The target was a group 1 truncated hemoglobin from Planctomycetia, a compact, mostly helical protein. Its binding site spanned several helices and neighbouring loops, mixing aromatic and aliphatic side chains with charged ones.

Target sequence: MSDDSQVLFDRLGGTAAVAAIVQEMYARVLEDPELAPFFEGVSMERLRTMQFHFLASAFDGPAEYSGADLTRIHAGRGITAVHFAKFCGHFADAMEDYGASKRDVDDALGRLALYKDKITGDANVDG

Starting antibody Fv: VH: QVQLVQSGAEVKKPGSSVKVSCKASGGSFSNLDLHWVRQAPGQGLEWMGGIVSSDDRIDYNQRFKGRVTITADESTSTAYMELSSLRSEDTAVYYCARFELEEFVLTYSVYWGQGTLVTVSS VL: DIVMTQTPLSLSVTPGQPASISCRSSQSLGNIFGFEWLHWYLQKPGQSPQLLIYFASKRYSGVPDRFSGSGSGTDFTLKISRVEAEDVGVYYCMQDLYYTWTFGQGTKLEIK

Folding the sequences together gives this model.
């Protein structure tokens, strides 16, 4: 029985594991002085919930994330490519702490990279 | 099924305090996400503060700085809002609202109490 | 502090006609990879507020499909495709992304 039919979400350990990875990632992010200011006053419960549902969708899990307009959400926030890379680094570290394989970490980061330009504001404006 | 029942209307003198209760029935009182909102006659909704127990936070609207205290008693499933140093402009209907957010199935539920009229007059 | 600005502050609508209410926030109400934490409430005369739309666009249980929400970032809209008599009341946008909530000023809807 091959695991090639499992989606990334399930290979990471499903709901409980992905929720735990999100919690660990934000613990690291909030200690990073380059990233922490973006989250001042933000409800951690809501932040973790938003992140979980985005990742569940990106990893083919059970989620209703619709691909909201990330460009408009992030417009004017000043998120740079360096900030995005630091987010991804903390996320990779959290996944590794929870036992994700190198292959699955690389898969996850590759999926997240598709959103980089929308988040940093470097995306081309298209109709 | 969650229901929130608030304490009855009160008439208070300026300078006194009022403590409004909000008793929950149904649902869990753990992981409380409960907020207080008031509405003066003819005015809009004004957030006063709230408890998010999963984050170990109680936060207040800075406009009430030092006059509002929000507490909860798990043993009685009751939350409280106390407003001190009352003034006539504190005459309002005070609502409690409880939020339930399902982490793993994205559902967002809100339950409002019936409101408590507090009248401040000499 | 997040400021929520609604326009218009009042509407008078002939039954059966559409209505549109705008809400602008002083900061984005979404987060990295997240949803918009912008919600719409209706307060009917003499009643507690009732949720209509959550996460900018999702209808709450029991809300008729003539209500719709849209927008993202800082600009949001509530639309009523055909106003009915029971839609009278005050509409509020609200954000709860931050620990400190804010409501818009309210938009009073009346039937003319």
């Amino acid at each position: 029985m091959s695991d090639d039919s499992q989606v990334l979400f399930d290979r990471l350990g499903g709901t409980a594991a992905v929720a735990a990875i999100v919690q660990e990632m934000y613990a690291r992010v909030l200690e990073d002085p380059e990233l922490a200011p973006f989250f001042e006053g933000v409800s951690m419960e809501r932040l973790r919930t938003m992140q979980f549902h985005f990742l569940a969708s990106a990893f083919d899990g059970p989620a209703e994330y619709s691909g909201a307009d990330l460009t408009r959400i992030h417009a004017g926030r000043g998120i740079t490519a360096v900030h995005f890379a630091k987010f991804c680094g903390h996320f990779a570290d959290a996944m590794e702490d929870y036992g994700a394989s190198k292959r699955d970490v690389d898969d996850a980061l590759g999926r997240l990279a598709l959103y980089k330009d929308k988040i940093t504001g470097d995306a081309n404006v298209d109709g | 099924q969650v229901q929130l029942v608030q304490s009855g209307a009160e008439v208070k003198k300026p300078g006194s305090s009022v403590k409004v209760s909000c008793k929950a029935s149904g649902g869990s009182f753990s992981n409380l996400d409960l907020h207080w909102v008031r509405q003066a006659p003819g005015q809009g909704l004004e957030w006063m503060g709230g408890i998010v127990s999963s984050d170990d936070r109680i936060d207040y609207n800075q406009r009430f700085k030092g006059r509002v205290t929000i507490t909860a008693d798990e043993s009685t499933s009751t939350a409280y809002m106390e407003l001190s140093s009352l003034r006539s402009e504190d005459t309002a209907v005070y609502y409690c609202a409880r939020f339930e957010l399902e982490e793993f199935v994205l559902t967002y539920s809100v339950y409002w109490g019936q409101g408590t009229l507090v009248t401040v007059s000499s | 502090d997040i400021v929520m600005t609604q326009t218009p502050l009042s509407l008078s609508v002939t039954p059966g006609q559409p209505a549109s209410i705008s809400c602008r926030s002083s900061q984005s109400l979404g987060n990295i990879f997240g949803f918009e934490w912008l919600h719409w409430y209706l307060q009917k005369p003499g009643q507690s507020p009732q949720l209509l739309i959550y996460f900018a666009s999702k209808r709450y249980s029991g809300v008729p499909d003539r209500f719709s929400g849209s927008g993202s970032g800082t600009d949001f809209t509530l639309k009523i495709s055909r106003v009915e008599a029971e839609d009278v009341g005050v509409y509020y946008c609200m954000q709860d992304l931050y620990y400190t909530w804010t409501f818009g000023q309210g938009t009073k809807l009346e039937i003319k």

All structures and binding effects here were calculated, and only experiments could confirm them. Antibody residues are marked HC (heavy chain) or LC (light chain), and unmarked residues belong to the target. Numbering runs sequentially along each chain. Each step was made on, and compared with, the best design so far, called the baseline.

Step 1 was LC Ser28Arg + Phe33Tyr, both in CDR-L1. The serine lay against Ile73 and hydrogen-bonded to its backbone, while the phenylalanine sat among Gln51, Phe54, Phe84 and Ile119. The pair was predicted to be severely damaging, and no reliable complex emerged. A hydroxyl may have been costly in that largely nonpolar pocket, though the bulky arginine could equally have been responsible.

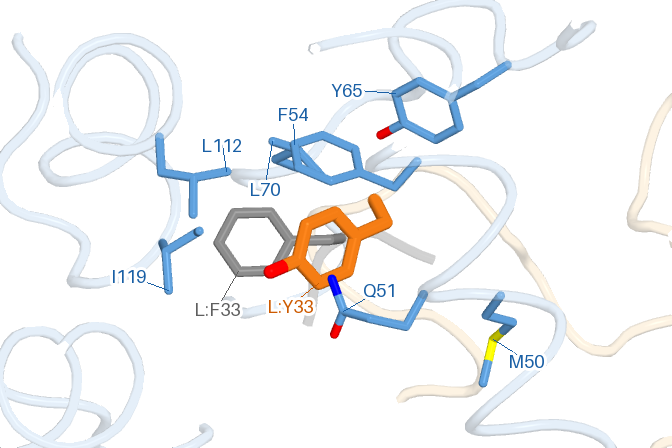
LC Phe33Tyr overlaid on the baseline pose near Gln51, Phe54 and Ile119, with the old side chain gray, the new one orange and target residues blue. These views use one predicted model apiece and draw its polar contacts as dashes; a bond that most other predictions lack is treated as absent in the text.

Step 2 combined HC Ser54Arg + LC Phe35Asp. The serine only grazed Glu45, whereas the phenylalanine rested on Met50, His53 and Tyr65. The calculation strongly disfavored this variant and could not place it with confidence. Putting a small, charged carboxylate where a ring had covered methionine and aromatic side chains was a plausible cause.

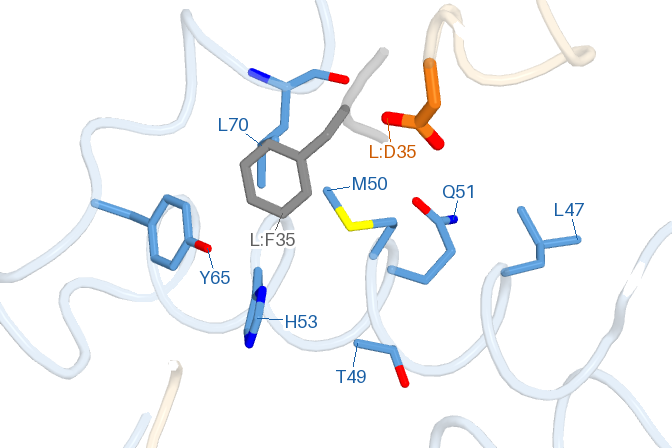
LC Phe35Asp beside target Met50, His53 and Tyr65.

In step 3, HC Asp55Glu + Glu103Gln altered CDR-H2 and CDR-H3. The aspartate formed a salt bridge with Arg48 and hydrogen bonds to the backbone of Met44 and Glu45, while the backbone of HC Glu103 bonded to His53. A much weaker binder was expected, with no dependable pose. Although both changes were conservative, an extra methylene at HC 55 might have pushed the carboxylate out of register.

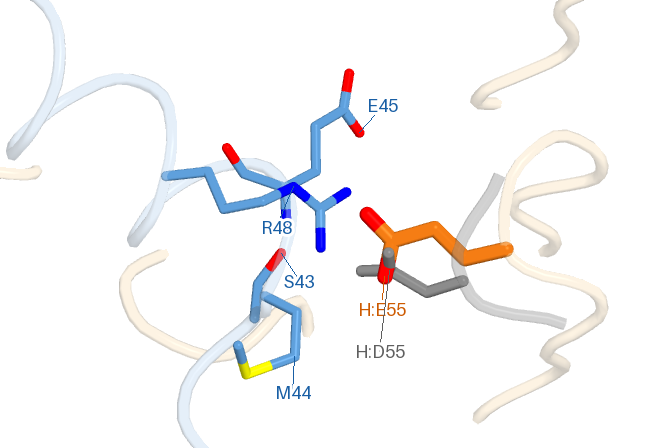
HC Asp55Glu overlaid on the baseline pose, with target Met44, Glu45 and Arg48.

Step 4 made the single mutation LC Asn31Leu, where the asparagine had leaned on Leu47 and Met50. It was predicted to be advantageous and became the baseline. The leucine contacted Val42 and Leu47, and elsewhere HC Glu103 reached Phe52 and LC Phe35 reached Gly67, although LC Asp96 lost its packing against Arg46. A hydrocarbon side chain probably suited this greasy patch better than an amide, which pays a price for leaving water.

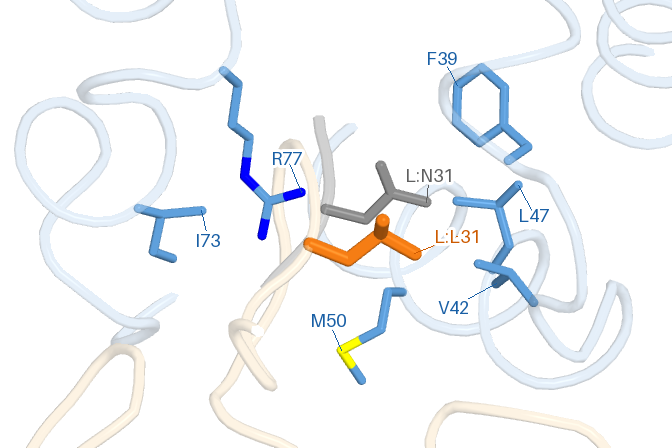
LC Asn31Leu among target Phe39, Val42, Leu47 and Met50.

Step 5 introduced HC Leu106Trp + LC Gly30Ile. The leucine touched Met50 and His53, and the glycine backbone hydrogen-bonded to Arg77. This combination was disfavored by the calculation. The tryptophan lay on Thr49 and His53, leaving Met50, while the isoleucine kept the Arg77 bond and added Ile73. HC Glu103 lost Phe52. The extra bulk may have shifted the loops, but the contacts gave no clear explanation.

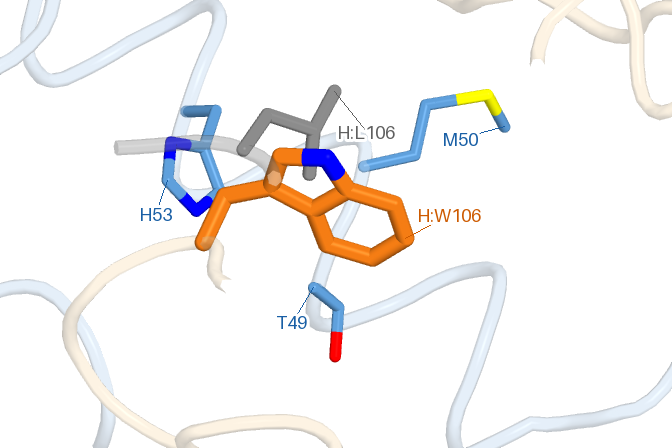
HC Leu106Trp with target Thr49, Met50 and His53.

Step 6 tested HC Val52Ile + LC Ile32Leu. The valine had contacted Glu45, and the isoleucine Phe39, His74 and Ile79. The variant was expected to be a stronger binder, so both mutations were carried forward. Yet HC Ile52 only brushed Ser43, Glu45 and Arg46, LC Leu32 retained just Phe39, and hydrogen bonds to Arg72 and Arg77 were lost elsewhere. These contacts did not explain the gain, and neither mutation could be credited alone.

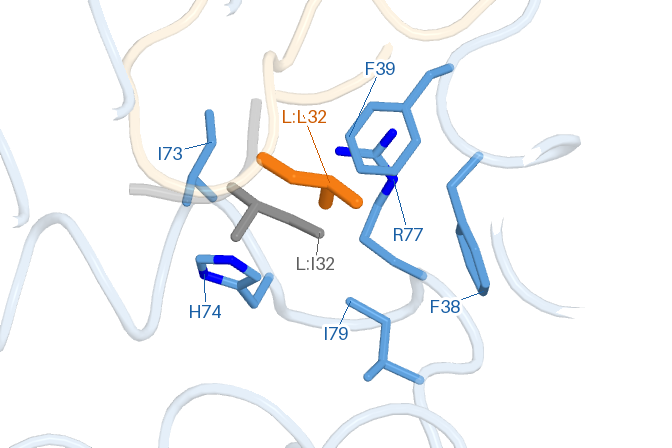
LC Ile32Leu near target Phe39, His74 and Ile79.

Step 7, HC Asp55Leu, replaced the aspartate that paired with Arg48 and hydrogen-bonded to Ser43 and the backbone of Met44 and Glu45. The mutation was predicted to be damaging. Leucine merely touched Ser43, and the salt bridge from HC Asp33 to Arg46 also disappeared, although HC Glu103 picked up Arg48. Backbone amides at the start of a helix welcome a carboxylate, and leucine's inability to accept their hydrogen bonds probably mattered.

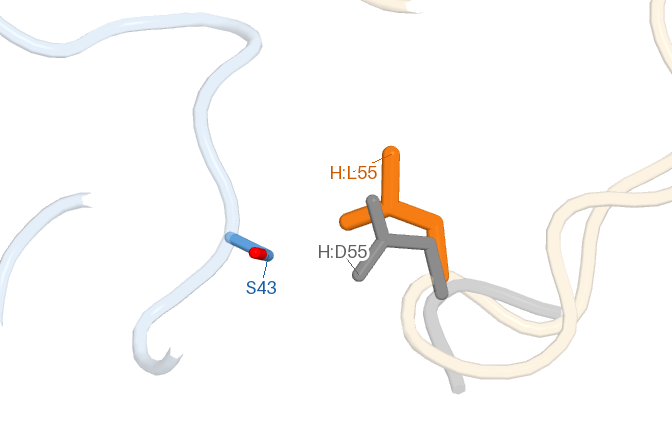
HC Asp55Leu beside target Ser43, with the earlier binder overlaid on the new pose.

Step 8 paired LC Leu31Met + Phe33Leu. In this baseline, the leucine made only glancing contact with Val42, Leu47, Met50 and Ile73, and the phenylalanine nestled against Gln51, Phe54, Phe87 and Ile119. The result was expected to be a weaker binder. Methionine settled more closely on Val42, Leu47 and Met50, but LC Leu33 kept only Phe54 and Ile119. An underfilled pocket may have outweighed any benefit from the methionine.

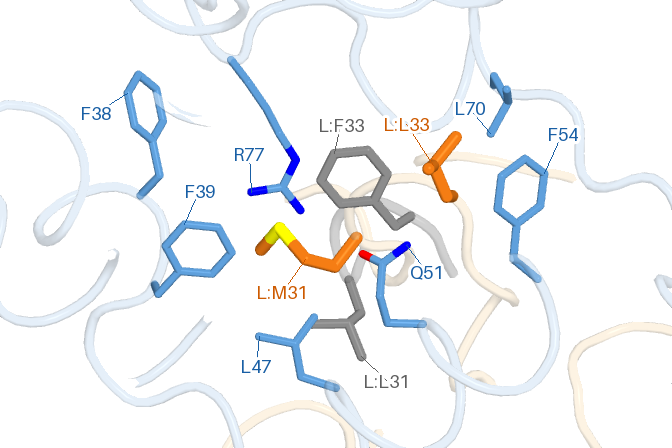
LC Leu31Met + Phe33Leu with target Phe39, Leu47, Gln51 and Phe54.

Step 9 brought together HC Glu103Gln + LC Phe35Tyr. The glutamate bonded to His53 through its backbone, and the phenylalanine covered Met50 and Tyr65. The calculation favored the pair, which joined the baseline. Glutamine kept the His53 bond and added Phe52. Tyrosine preserved the ring contacts, reached Gly67 and hydrogen-bonded to both the side chain and backbone of Ser66. Its hydroxyl plausibly helped by finding polar partners in that loop, though its contribution was not isolated. The glutamine's presence here also pointed to HC Asp55Glu as the likelier problem in step 3.

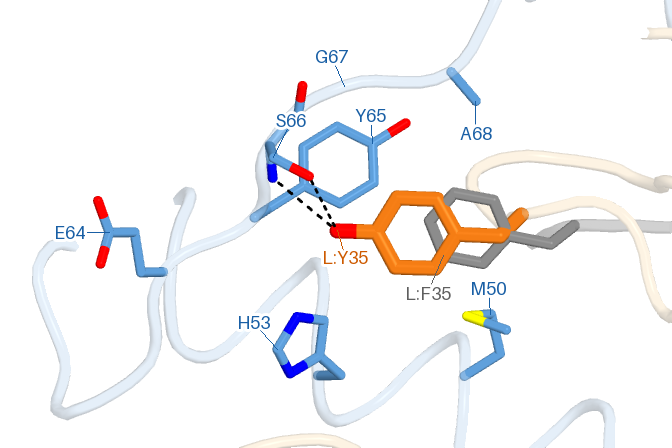
LC Phe35Tyr alongside target Met50, Tyr65, Ser66 and Gly67.

Step 10 was LC Ser28Asn + Tyr98Arg. The serine made hydrogen bonds with Ile73 and Arg77, while the tyrosine, in CDR-L3, lay over Gly41 and Val42. Together the mutations were predicted to be damaging. Asparagine bonded to Arg77 but released Ile73, and arginine touched Gly41 and bonded to the Glu40 backbone but left Val42. The new polar contacts apparently did not repay the lost packing.

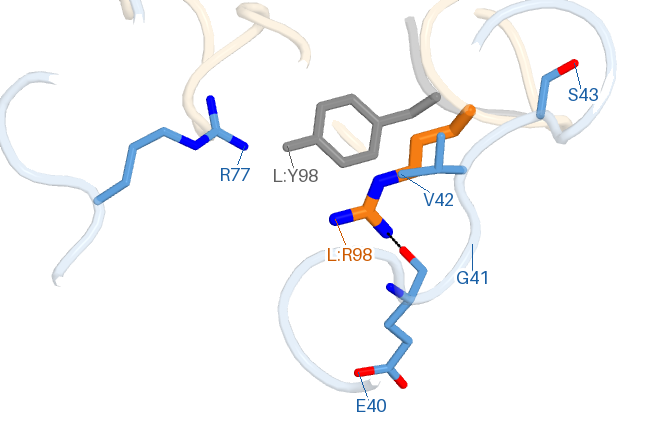
LC Tyr98Arg near target Glu40, Gly41 and Val42.

In step 11, HC Gln103Phe + LC Leu31Ser replaced a glutamine that engaged Phe52 and His53 and a leucine that now touched Phe39, Val42 and Arg77. The variant was expected to be a far weaker binder, and its placement was uncertain. Returning a polar residue to LC 31 may have undone the benefit of step 4, though the new ring could also have interfered.

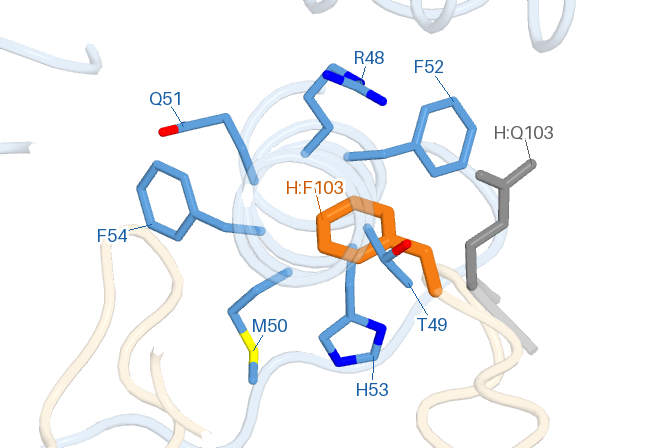
HC Gln103Phe overlaid on the baseline pose, with target Thr49, Phe52 and His53.

Step 12 changed adjacent residues with LC Gly30Val + Leu31Ile. The glycine backbone bonded to Arg77, and the leucine met Phe39, Val42 and Arg77. The calculation heavily disfavored the result and gave no trustworthy pose. Consecutive beta-branched residues restrict the backbone, which could have kept CDR-L1 from taking the shape that fitted the site.

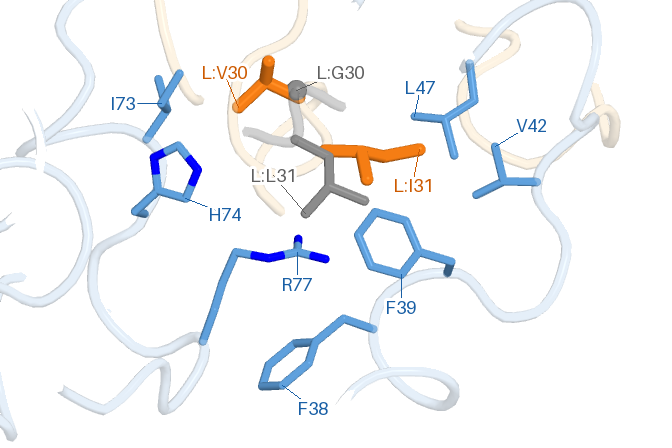
LC Gly30Val + Leu31Ile among target Phe39, Val42, Ile73 and Arg77.

Step 13 tried LC Tyr35Arg + Trp101Ala. The tyrosine engaged Met50 and the loop from Tyr65 to Gly67, whereas the tryptophan scarcely reached Arg46. This was predicted to be highly damaging, with no credible binding arrangement. Arginine probably could not reproduce the ring's fit, and removing the tryptophan may have deprived the antibody's own loops of support.

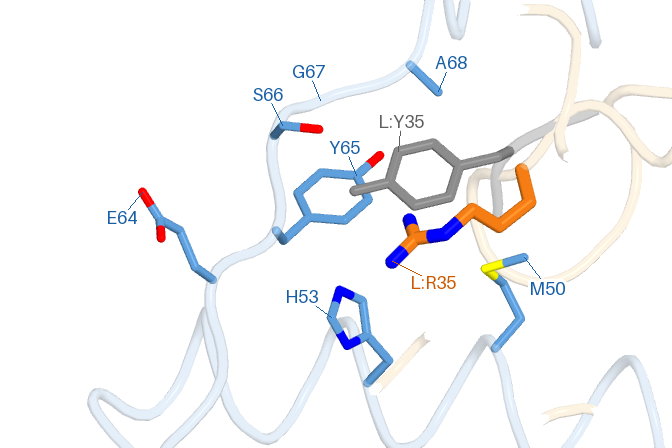
LC Tyr35Arg overlaid on the baseline pose, with target Met50, Tyr65 and Ser66.

Step 14 made HC Gln103Thr + Phe104Val in CDR-H3. Both original residues touched Phe52 and bonded to His53 through their backbones, and the phenylalanine also reached Thr15 and Pro62. Weaker binding was expected. The backbone bonds survived and threonine added Thr49, but valine, while keeping Phe52 and Pro62, fell short of Thr15. The smaller side chain likely covered this surface less well.

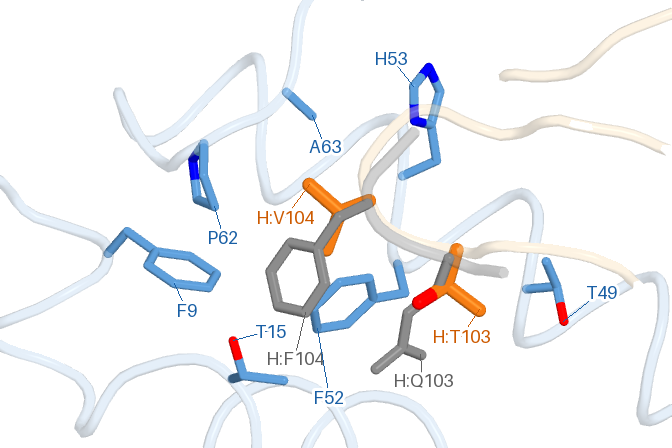
HC Gln103Thr + Phe104Val with target Thr15, Phe52, His53 and Pro62.

Step 15 combined HC Leu106Pro + LC Glu36Ser. The leucine sat on Met50 and His53, and the glutamate on Ile73. The pair was strongly disfavored by the calculation. Proline retained only His53, and serine hardly reached Ile73. The backbone bonds from HC Gln103 and HC Phe104 to His53 vanished, as did the bond from LC Tyr35 to the Ser66 backbone. That pattern suggested that proline had distorted CDR-H3, although the serine may have contributed.

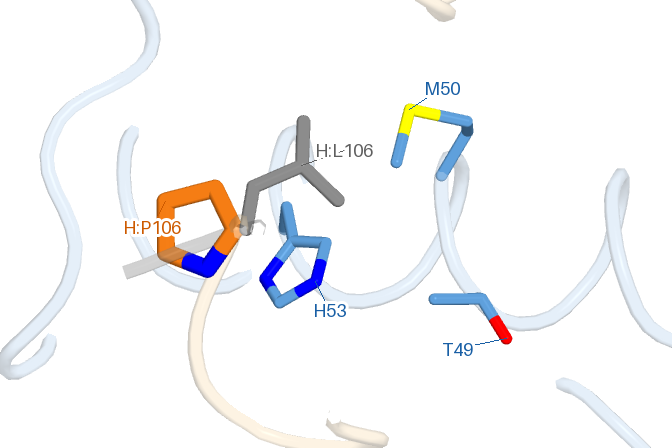
HC Leu106Pro beside target Thr49, Met50 and His53.

Step 16 was LC Gly30Trp alone, at the glycine whose backbone bonded to Arg77. It was predicted to be damaging. Tryptophan kept that bond and spread over Ile73, His74 and Arg77, but LC Ser28 lost its hydrogen bonds to Ile73 and Arg77, and LC Leu31 lost contact with Arg77. A bulky side chain here seemed to disturb the surrounding loop, consistent with the paired isoleucine and valine mutations.

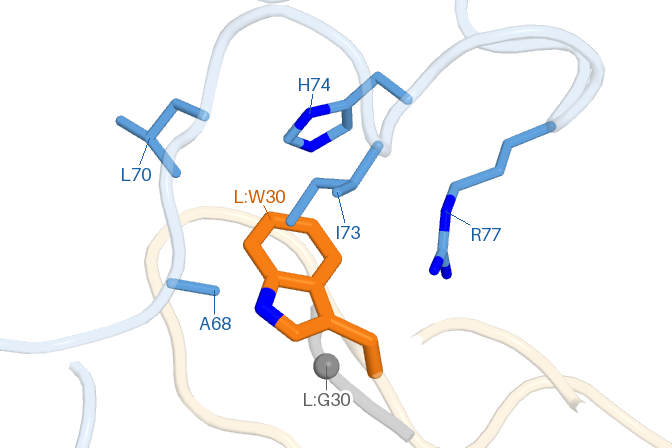
LC Gly30Trp next to target Ile73, His74 and Arg77.

The best design overall was the baseline set in step 9, carrying HC Val52Ile + Glu103Gln and LC Asn31Leu + Ile32Leu + Phe35Tyr. It was expected to be a much stronger binder than the starting antibody, and its interface was modelled with confidence.

Final design: VH: QVQLVQSGAEVKKPGSSVKVSCKASGGSFSNLDLHWVRQAPGQGLEWMGGIISSDDRIDYNQRFKGRVTITADESTSTAYMELSSLRSEDTAVYYCARFELEQFVLTYSVYWGQGTLVTVSS VL: DIVMTQTPLSLSVTPGQPASISCRSSQSLGLLFGYEWLHWYLQKPGQSPQLLIYFASKRYSGVPDRFSGSGSGTDFTLKISRVEAEDVGVYYCMQDLYYTWTFGQGTKLEIK

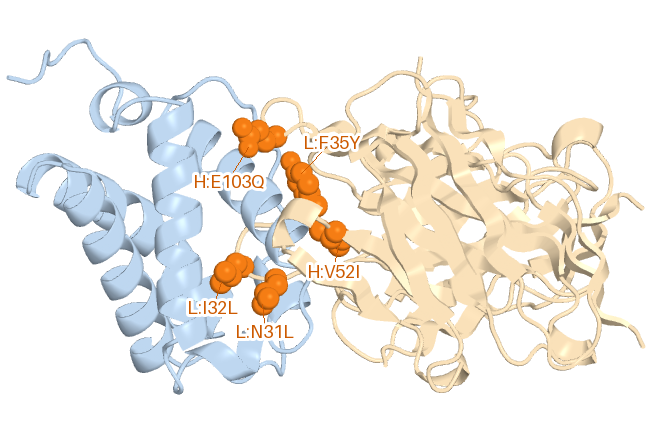
The whole final complex, with the target pale blue, the binder pale orange and side chains that differ from the start as orange spheres.

Overall, the predictions favored a hydrophobic CDR-L1 tip supported by well-placed polar groups. They preferred leucine at LC 31, against Phe39 and Val42, and the best design also placed LC Leu32 against Tyr26, Phe39 and Phe87. Phenylalanine suited LC 33, among Phe54, Leu112, Tyr115 and Ile119, while tyrosine suited LC 35, where a hydroxyl could reach Ser66. On the heavy chain, they favored aspartate at HC 55 for Arg48 and the nearby backbone, an aromatic ring at HC 104 and leucine at HC 106, with the CDR-H3 backbone bonded to His53. CDR-L3 held the stretch from Gly41 to Arg46, though its LC Asp96 salt bridge was never tested by mutation.

The clearest things to avoid, from single mutations, were a hydrophobic replacement at HC 55 and bulk in place of LC Gly30. Paired mutations argued less directly against proline at HC 106, larger residues at LC 28, a hydroxyl at LC 33 and removing the rings at LC 33, LC 35, LC 98 or HC 104.